Researcher: The target is a YprB ribonuclease H-like domain-containing protein from Pseudomonadota, possibly just one domain of it.

Its sequence is: MSEKILVVDVGESIIGIQPVKFGRYIPYYGDKRVRALERLEDAGEVVTYNGNEYDIRELNKLSIRLRNTDFIMRGIHTDMRELCWPNIWGSNLRDTYKRYCSIKTEFPDTYEGSNRSDVFRTLHLWRYWKKHKEFRW

The starting design, an 87-residue minibinder, is: SERARRRRNARRFRELLEEGLQQLDRDLERVRGPRARRRRIRARLERILDELDEFVERHGVDQDVYEAAMARMGDYKEEKFREADAA

Predicted structure:
Amino acid sequence: MSEKILVVDVGESIIGIQPVKFGRYIPYYGDKRVRALERLEDAGEVVTYNGNEYDIRELNKLSIRLRNTDFIMRGIHTDMRELCWPNIWGSNLRDTYKRYCSIKTEFPDTYEGSNRSDVFRTLHLWRYWKKHKEFRW
Amino acid sequence: SERARRRRNARRFRELLEEGLQQLDRDLERVRGPRARRRRIRARLERILDELDEFVERHGVDQDVYEAAMARMGDYKEEKFREADAA
């Protein structure tokens, strides 16, 4: 089991992955998404925003389609939306990020840029939670 | 101007990163063995990241500047791990 912690955002045609510590955002398209599935399965922790209701299911569908087998994580899944909910009703990622994080996000308004920005937002929510162990007002 | 302030913050942020990596280069001269070197690299990169995050909270930086720093530290780690494993 890898000790890596990976943030992921799953779109219709893309899987974007960013390590939480030191590393690059990498978008995966087409058949390269098999490599994304392998990275996520081997990670010690996978971080999403709303992944319990979306990303994990979509990863499994993709795994069955591309590999003929289920997507099975060796590590844990952390859904940042669930960690934020004790304090507010289900906010979208952008609004939650604005409440707790201060780095300005200015990616191009493109399909990949939107995915990259959402991965970045999720990463910084994870950092906020690790530092503070709660989501404050 | 605000553009000038953002450029100064980006420059200082990059300087903090590179100063940290230079000090780590010097520290590694005294560390022997691949396991000990990998541990020192990870630990120091985490401290550098903490310092950069404190800078961001105080001054702010643009997302692309922050992401470049994360990539730079990742590249540094991979290079130094290869060097440690080859020795």
């Amino acid at each position: 089991m890898s000790e890596k912690i990976l943030v992921v955002d799953v779109g219709e045609s893309i899987i974007g992955i960013q390590p939480v510590k030191f590393g690059r955002y990498i978008p995966y398209y087409g058949d390269k998404r098999v490599r994304a599935l392998e990275r996520l399965e081997d990670a010690g922790e996978v971080v999403t925003y709303n992944g319990n209701e979306y990303d994990i299911r979509e990863l499994n569908k993709l795994s069955i389609r591309l590999r003929n087998t289920d997507f099975i994580m060796r590590g844990i899944h952390t859904d940042m939306r669930e960690l934020c909910w004790p304090n507010i009703w289900g906010s979208n990622l952008r609004d939650t990020y604005k409440r707790y994080c201060s780095i300005k996000t200015e990616f191009p308004d493109t399909y990949e840029g939107s995915n990259r920005s959402d991965v970045f937002r999720t990463l910084h929510l994870w950092r906020y939670w690790k530092k503070h162990k709660e989501f404050r007002w | 101007s605000e553009r000038a302030r953002r450029r100064r913050n980006a420059r200082r942020f990059r300087e903090l990163l590179e100063e940290g990596l230079q000090q780590l280069d010097r520290d590694l001269e005294r560390v022997r063995g691949p396991r000990a070197r990998r541990r020192r690299i990870r630990a120091r990169l985490e401290r550098i990241l903490d310092e950069l995050d404190e800078f961001v909270e105080r001054h702010g930086v643009d997302q692309d500047v922050y992401e470049a720093a994360m990539a730079r530290m990742g590249d540094y780690k991979e290079e130094k791990f290869r060097e440690a494993d080859a020795a």

Where does it sit?

Modeller: On a site made of the target's strand and loop from Q18 to R24, its loop from I103 to E106, and a helical face running from R116 to K131. The binder presents its second and third helices. All the structures here are computed, so every effect on binding is a prediction and none is a measurement.

Researcher: Do M70->V and M73->V together damage binding?

Modeller: They do; predicted binding suffers badly. Both methionines are on the binder's third helix, where M70 rests against the target's K21 and makes a backbone hydrogen bond with G23, and M73 touches F22. The mutant has no reliable docked position. Short, branched valines may lack the reach and suit a helix poorly, but neither can be blamed alone.

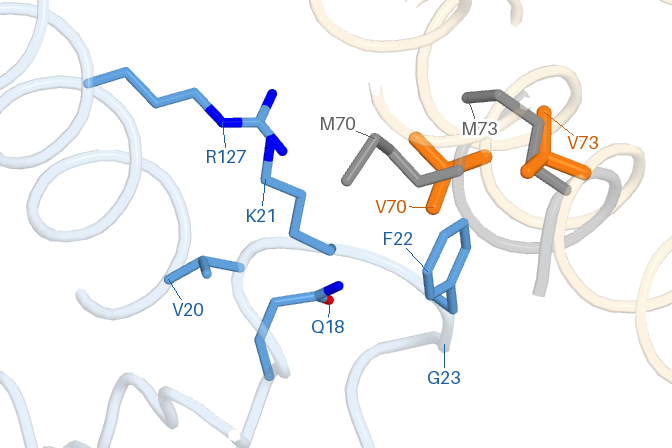
M70->V and M73->V near the target's K21, F22 and G23, with old side chains gray, new ones orange and target residues blue. These views use one predicted model apiece and draw its polar contacts as dashes; only those that persist from model to model count as bonds in the text.

Researcher: Would Q63->F hurt the binder's grip?

Modeller: Yes, it is expected to weaken it. Q63, early in the third helix, lies against the target's T105, F107 and F120. Phenylalanine might seem suited to those aromatic neighbours, but the modelled placement becomes uncertain. A rigid, nonpolar ring may fit poorly beside the loop's polar backbone.

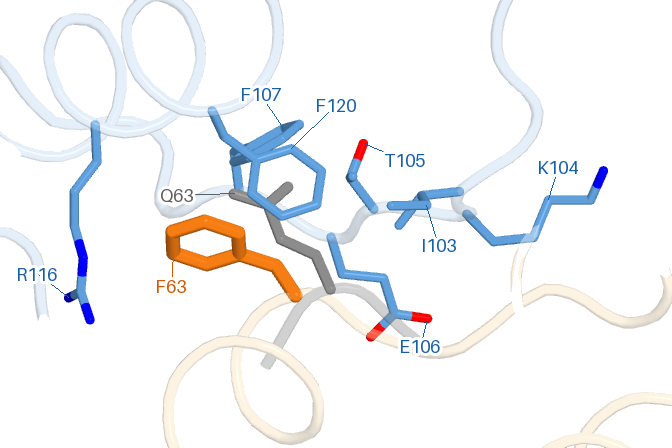
Q63->F with the target's T105, F107 and F120.

Researcher: True or false: F81->Y makes it a weaker binder.

Modeller: False, it is predicted to become a much stronger one. Neither residue, late in the third helix, touches the target consistently. Elsewhere, the binder's Q63 gains packing and a hydrogen bond to the backbone at the target's E106, while the binder's L49 leaves R127 and its R6 nears the like-charged K104. The added hydroxyl may act indirectly; the contacts don't show how. This becomes the best design so far.

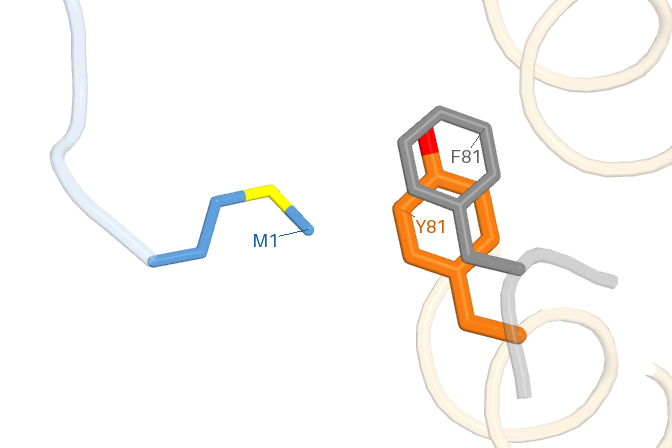
F81->Y with the target's M1.

Researcher: Is M73->L a gain-of-affinity substitution?

Modeller: No, it sharply reduces predicted affinity. Leucine still touches the target's F22, but the binder's neighbouring M70 stops doing so. Methionine's flexible, unbranched chain may let the two share that ring, which would also fit the earlier valine result.

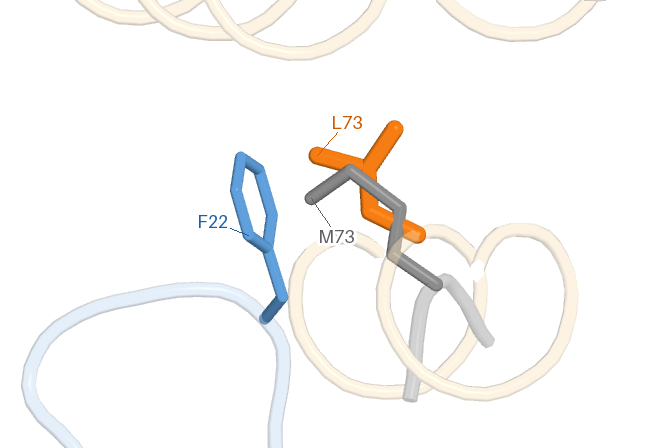
M73->L beside the target's F22.

Researcher: Rate R42->I with E57->D, both on the second helix.

Modeller: Beneficial, by the prediction. Isoleucine lies against the target's F22 as arginine did, and aspartate keeps the salt bridge to K131 while giving up glutamate's packing there. A nonpolar residue beside an aromatic ring makes sense, but the contacts change little and I can't divide the credit. Both join the best design so far.

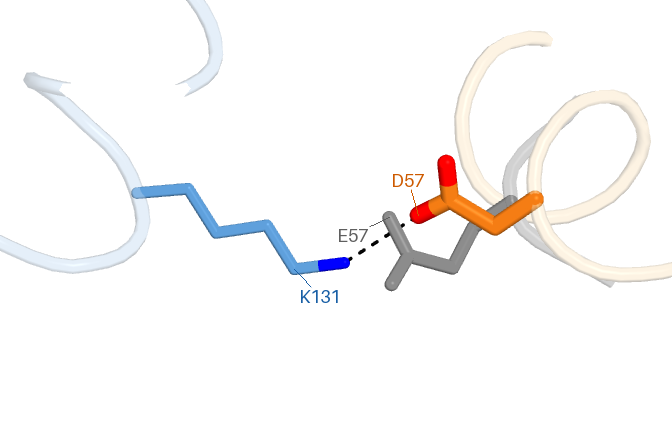
E57->D beside the target's K131.

Researcher: Assess whether L49->E damages binding.

Modeller: It does; modelled binding suffers. From the second helix, L49 covers the target's K21, F22 and R127. Glutamate trades that packing for a salt bridge to R127, and the binder's M70 loses touch with K21. The ion pair apparently doesn't repay the lost hydrophobic contact.

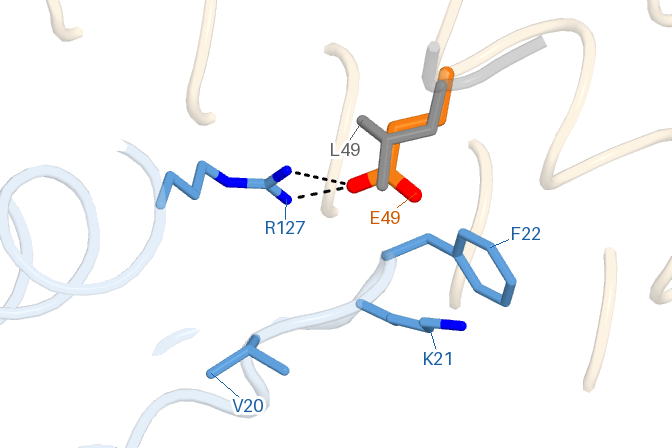
L49->E among the target's K21, F22 and R127.

Researcher: Would R58->K loosen the binder's hold?

Modeller: No, predicted binding holds about steady. This second-helix position has no lasting contact with the target either way, and the positive charge is preserved. The best design so far keeps its arginine.

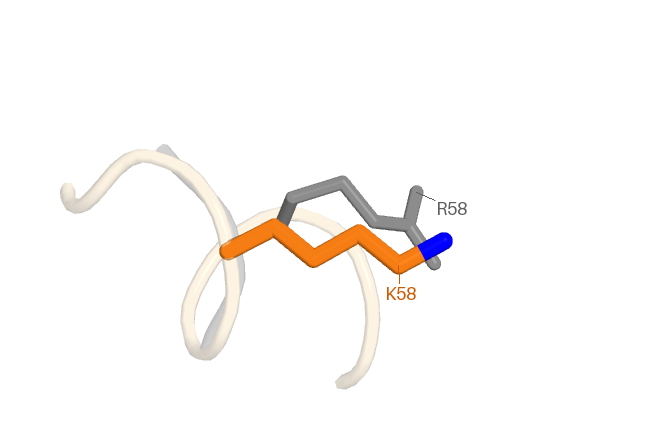
R58->K, with no target residue near enough to be drawn.

Researcher: True or false: Q63->H weakens binding.

Modeller: True, and the computed drop is large. In the best design so far, Q63 hydrogen-bonds to the target's S117 and to the backbone of K104 and E106. Histidine keeps the backbone bonds and touches F107, but loses S117, and the binder's E67 no longer packs against R116. A ring probably can't place its polar atoms where glutamine's flexible amide does.

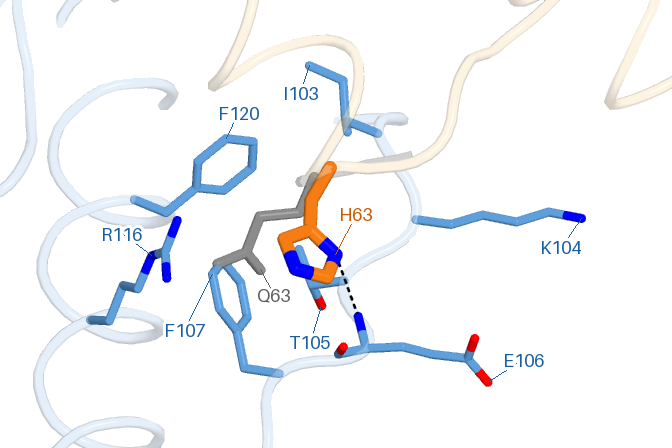
Q63->H with the target's K104, E106, F107 and F120.

Researcher: Does L45->F gain affinity?

Modeller: No, predicted affinity falls steeply. L45, on the second helix, rests against the target's F22, and with phenylalanine there the binder finds no dependable placement. Several binder side chains already surround F22, so there may be no room for another ring.

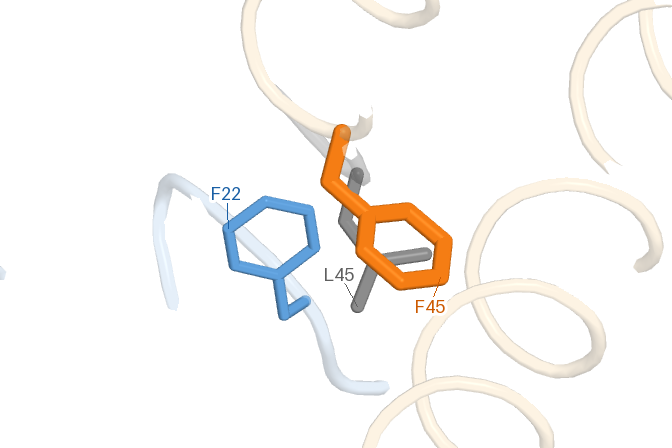
L45->F beside the target's F22.

Researcher: How would you rate V61->W?

Modeller: Very harmful, most likely. V61, in the binder's loop between the second and third helices, only grazes the target's I103 and K104. Tryptophan reaches I103, F120 and H124, but the binder's Y66 loses I103 and its Q63 loses the bond to S117. The bulky indole seems to gain its contacts by disturbing its neighbours.

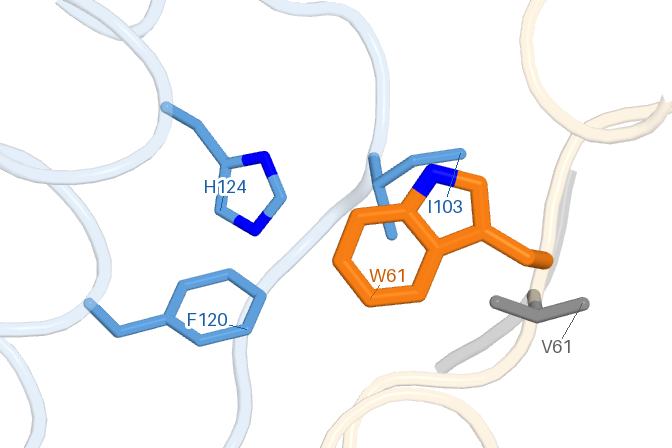
V61->W with the target's I103, F120 and H124.

Researcher: Assess whether Q63->K damages binding.

Modeller: It does, severely, in the prediction. Glutamine's hydrogen bonds to the target's loop and S117 give way to no trustworthy arrangement at all. Lysine is flexible, but it can't accept a hydrogen bond as an amide can, and it brings positive charge near the target's R116. Like the rings, it seems a poor match for this spot.

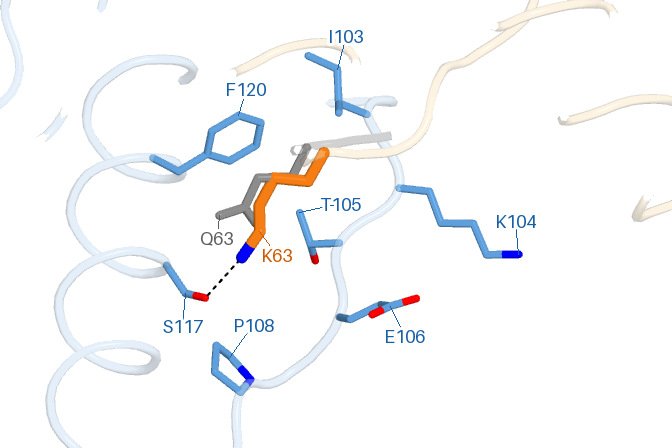
Q63->K with the target's K104, E106, S117 and F120.

Researcher: Would Y66->L hurt the grip?

Modeller: Yes, the modelled grip weakens. Y66, on the third helix, spans the target's I103, F120 and H124 and hydrogen-bonds to R127. Leucine retains only H124. The binder's Q63 also loses its bond to S117, and its E67 loses packing against R116. The broad ring probably both covers this patch and steadies nearby contacts.

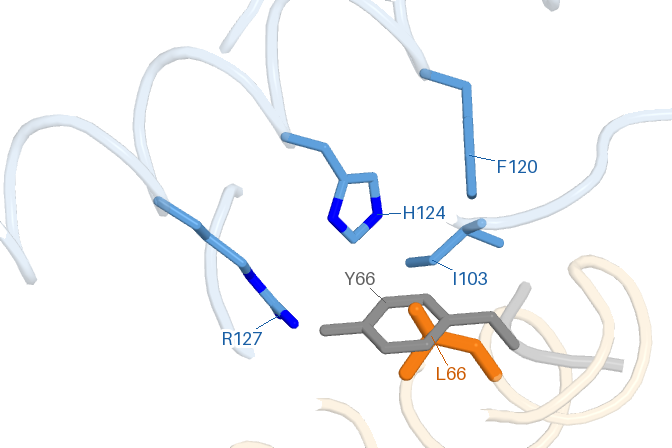
Y66->L with the target's I103, F120, H124 and R127.

Researcher: True or false: M70->Q makes the binder weaker.

Modeller: False, it is expected to bind more strongly. Methionine lies against the target's K21 and F22, whereas glutamine hydrogen-bonds to the backbone of P19, V20 and K21, keeping the main-chain bond with G23. The binder's Y66 loses its bond to R127, but its D53 now packs against that arginine and its D57 forms a salt bridge with it. The amide plausibly satisfies backbone groups that methionine could only cover. Q70 enters the best design so far.

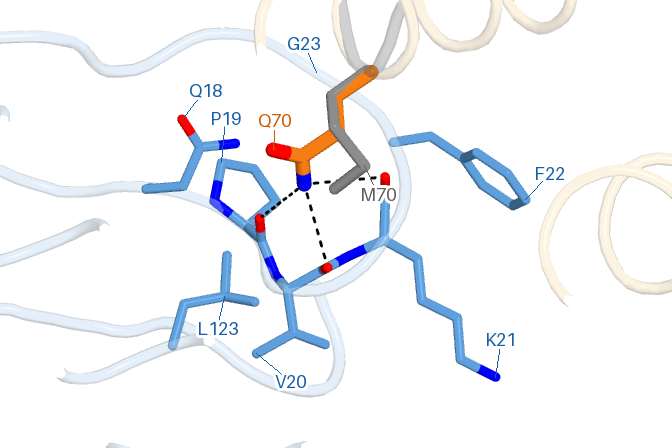
M70->Q along the target's P19, V20, K21 and G23.

Researcher: Is L45->A with Q63->N a gain in affinity?

Modeller: No, the pair greatly reduces predicted affinity. Alanine still touches the target's F22, though it offers less surface. Asparagine keeps the bonds to the loop's backbone but loses S117, and the binder's Y66 comes off F120. New contacts from the binder's E67 to F107 and K77 to F22 evidently don't compensate. Both side chains are shorter, and either could be responsible.

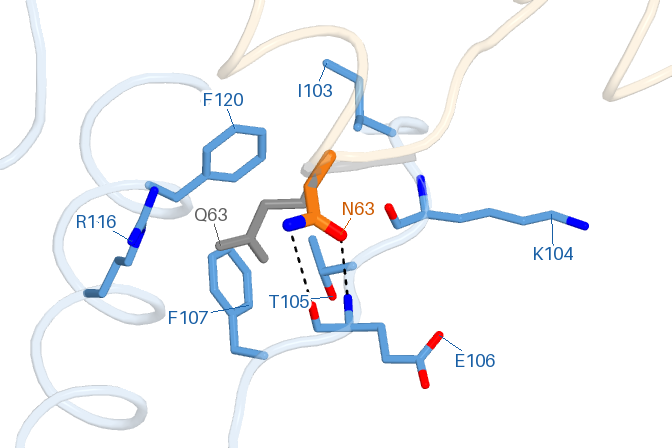
Q63->N with the target's K104, E106, F107 and F120.

Researcher: Rate D53->E together with A71->Q.

Modeller: Strongly harmful, as modelled. On the second helix, glutamate keeps aspartate's packing and salt bridge with the target's R127. On the third, glutamine touches R24 as alanine did. What disappears is the salt bridge from the binder's D57 to R127. The longer acid may keep the arginine from being shared, but that hardly explains so large a loss, and A71->Q may contribute.

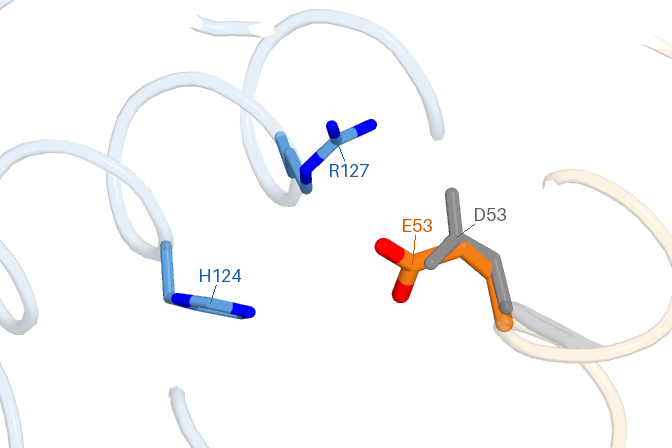
D53->E near the target's H124 and R127.

Researcher: Assess whether E67->R with Q70->M damages binding.

Modeller: It does; predicted binding suffers heavily. E67, on the third helix, forms a salt bridge with the target's R116 and rests on F120. Arginine loses both and sets one positive charge beside another. Methionine packs against the target's V20, K21 and L123 but gives up the amide's hydrogen bonds. We've already seen methionine do less well than glutamine there, and the charge reversal probably adds to the cost.

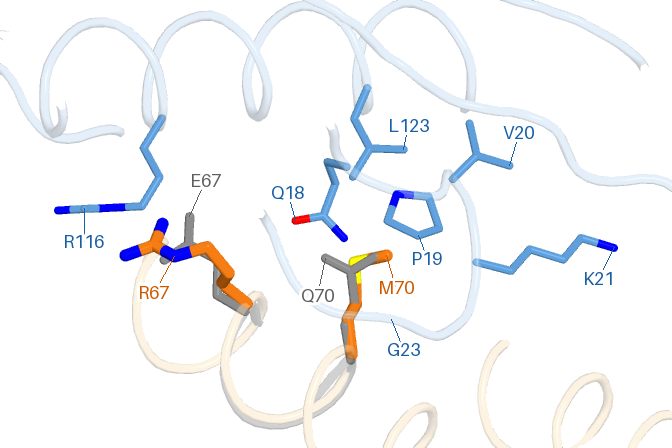
E67->R and Q70->M with the target's V20, K21, R116 and L123.

Researcher: Would Q70->E hurt the binder's grip?

Modeller: Yes, it should weaken it, going by the prediction. Glutamate has glutamine's shape but can't donate hydrogen bonds. It loses the bonds to the target's P19, V20, K21 and G23, instead touching K21 and F22, bonding to the F22 backbone and pairing with R127. The binder's Y66 regains its bond to R127, but D53 and D57 both lose their salt bridges to it. The new acid seems to compete with them.

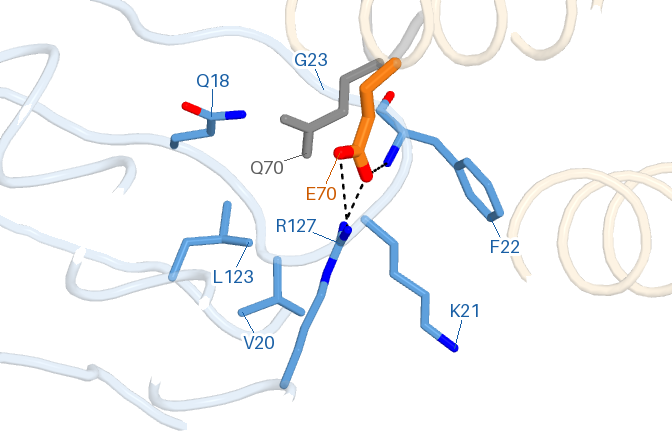
Q70->E with the target's V20, K21, F22, G23 and R127.

Researcher: Which design comes out best overall?

Modeller: The one carrying R42->I, E57->D, M70->Q and F81->Y. It is predicted to bind far better than the starting design, with a confidently modelled interface.

Its sequence is: SERARRRRNARRFRELLEEGLQQLDRDLERVRGPRARRRRIIARLERILDELDEFVDRHGVDQDVYEAAQARMGDYKEEKYREADAA

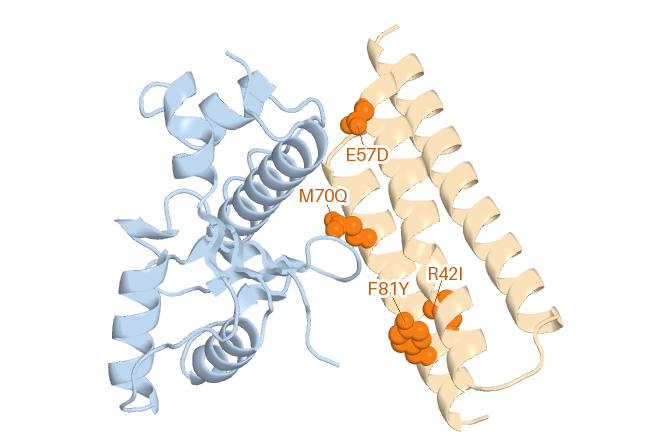
The whole final complex, with the target pale blue, the binder pale orange and the side chains that differ from the start as orange spheres.

Researcher: So what does this target want from a binder?

Modeller: The predictions favor neutral amides where the target offers backbone: glutamine at binder position 63 for the K104 to E106 loop and S117, and at 70 for P19 to K21. They favor nonpolar cover for the target's F22 from L45, L49 and M73, and a broad aromatic ring at 66 over F120 and H124.

The binder's acids meet the target's positive residues: E46 with K21, D53 and D57 with R127, D57 also with K131, E67 with R116, and D75 with R24. Tyrosine is preferred at 81 for reasons the contacts don't reveal, and I42 and D57 are supported only as a pair.

The predictions argue against extra bulk at 45 or 61, leucine at 66 or 73, and rings or lysine at 63, and probably against a positive charge at 67. They also disfavor acids at 49 or 70, where a new salt bridge comes at the expense of existing packing or hydrogen bonds.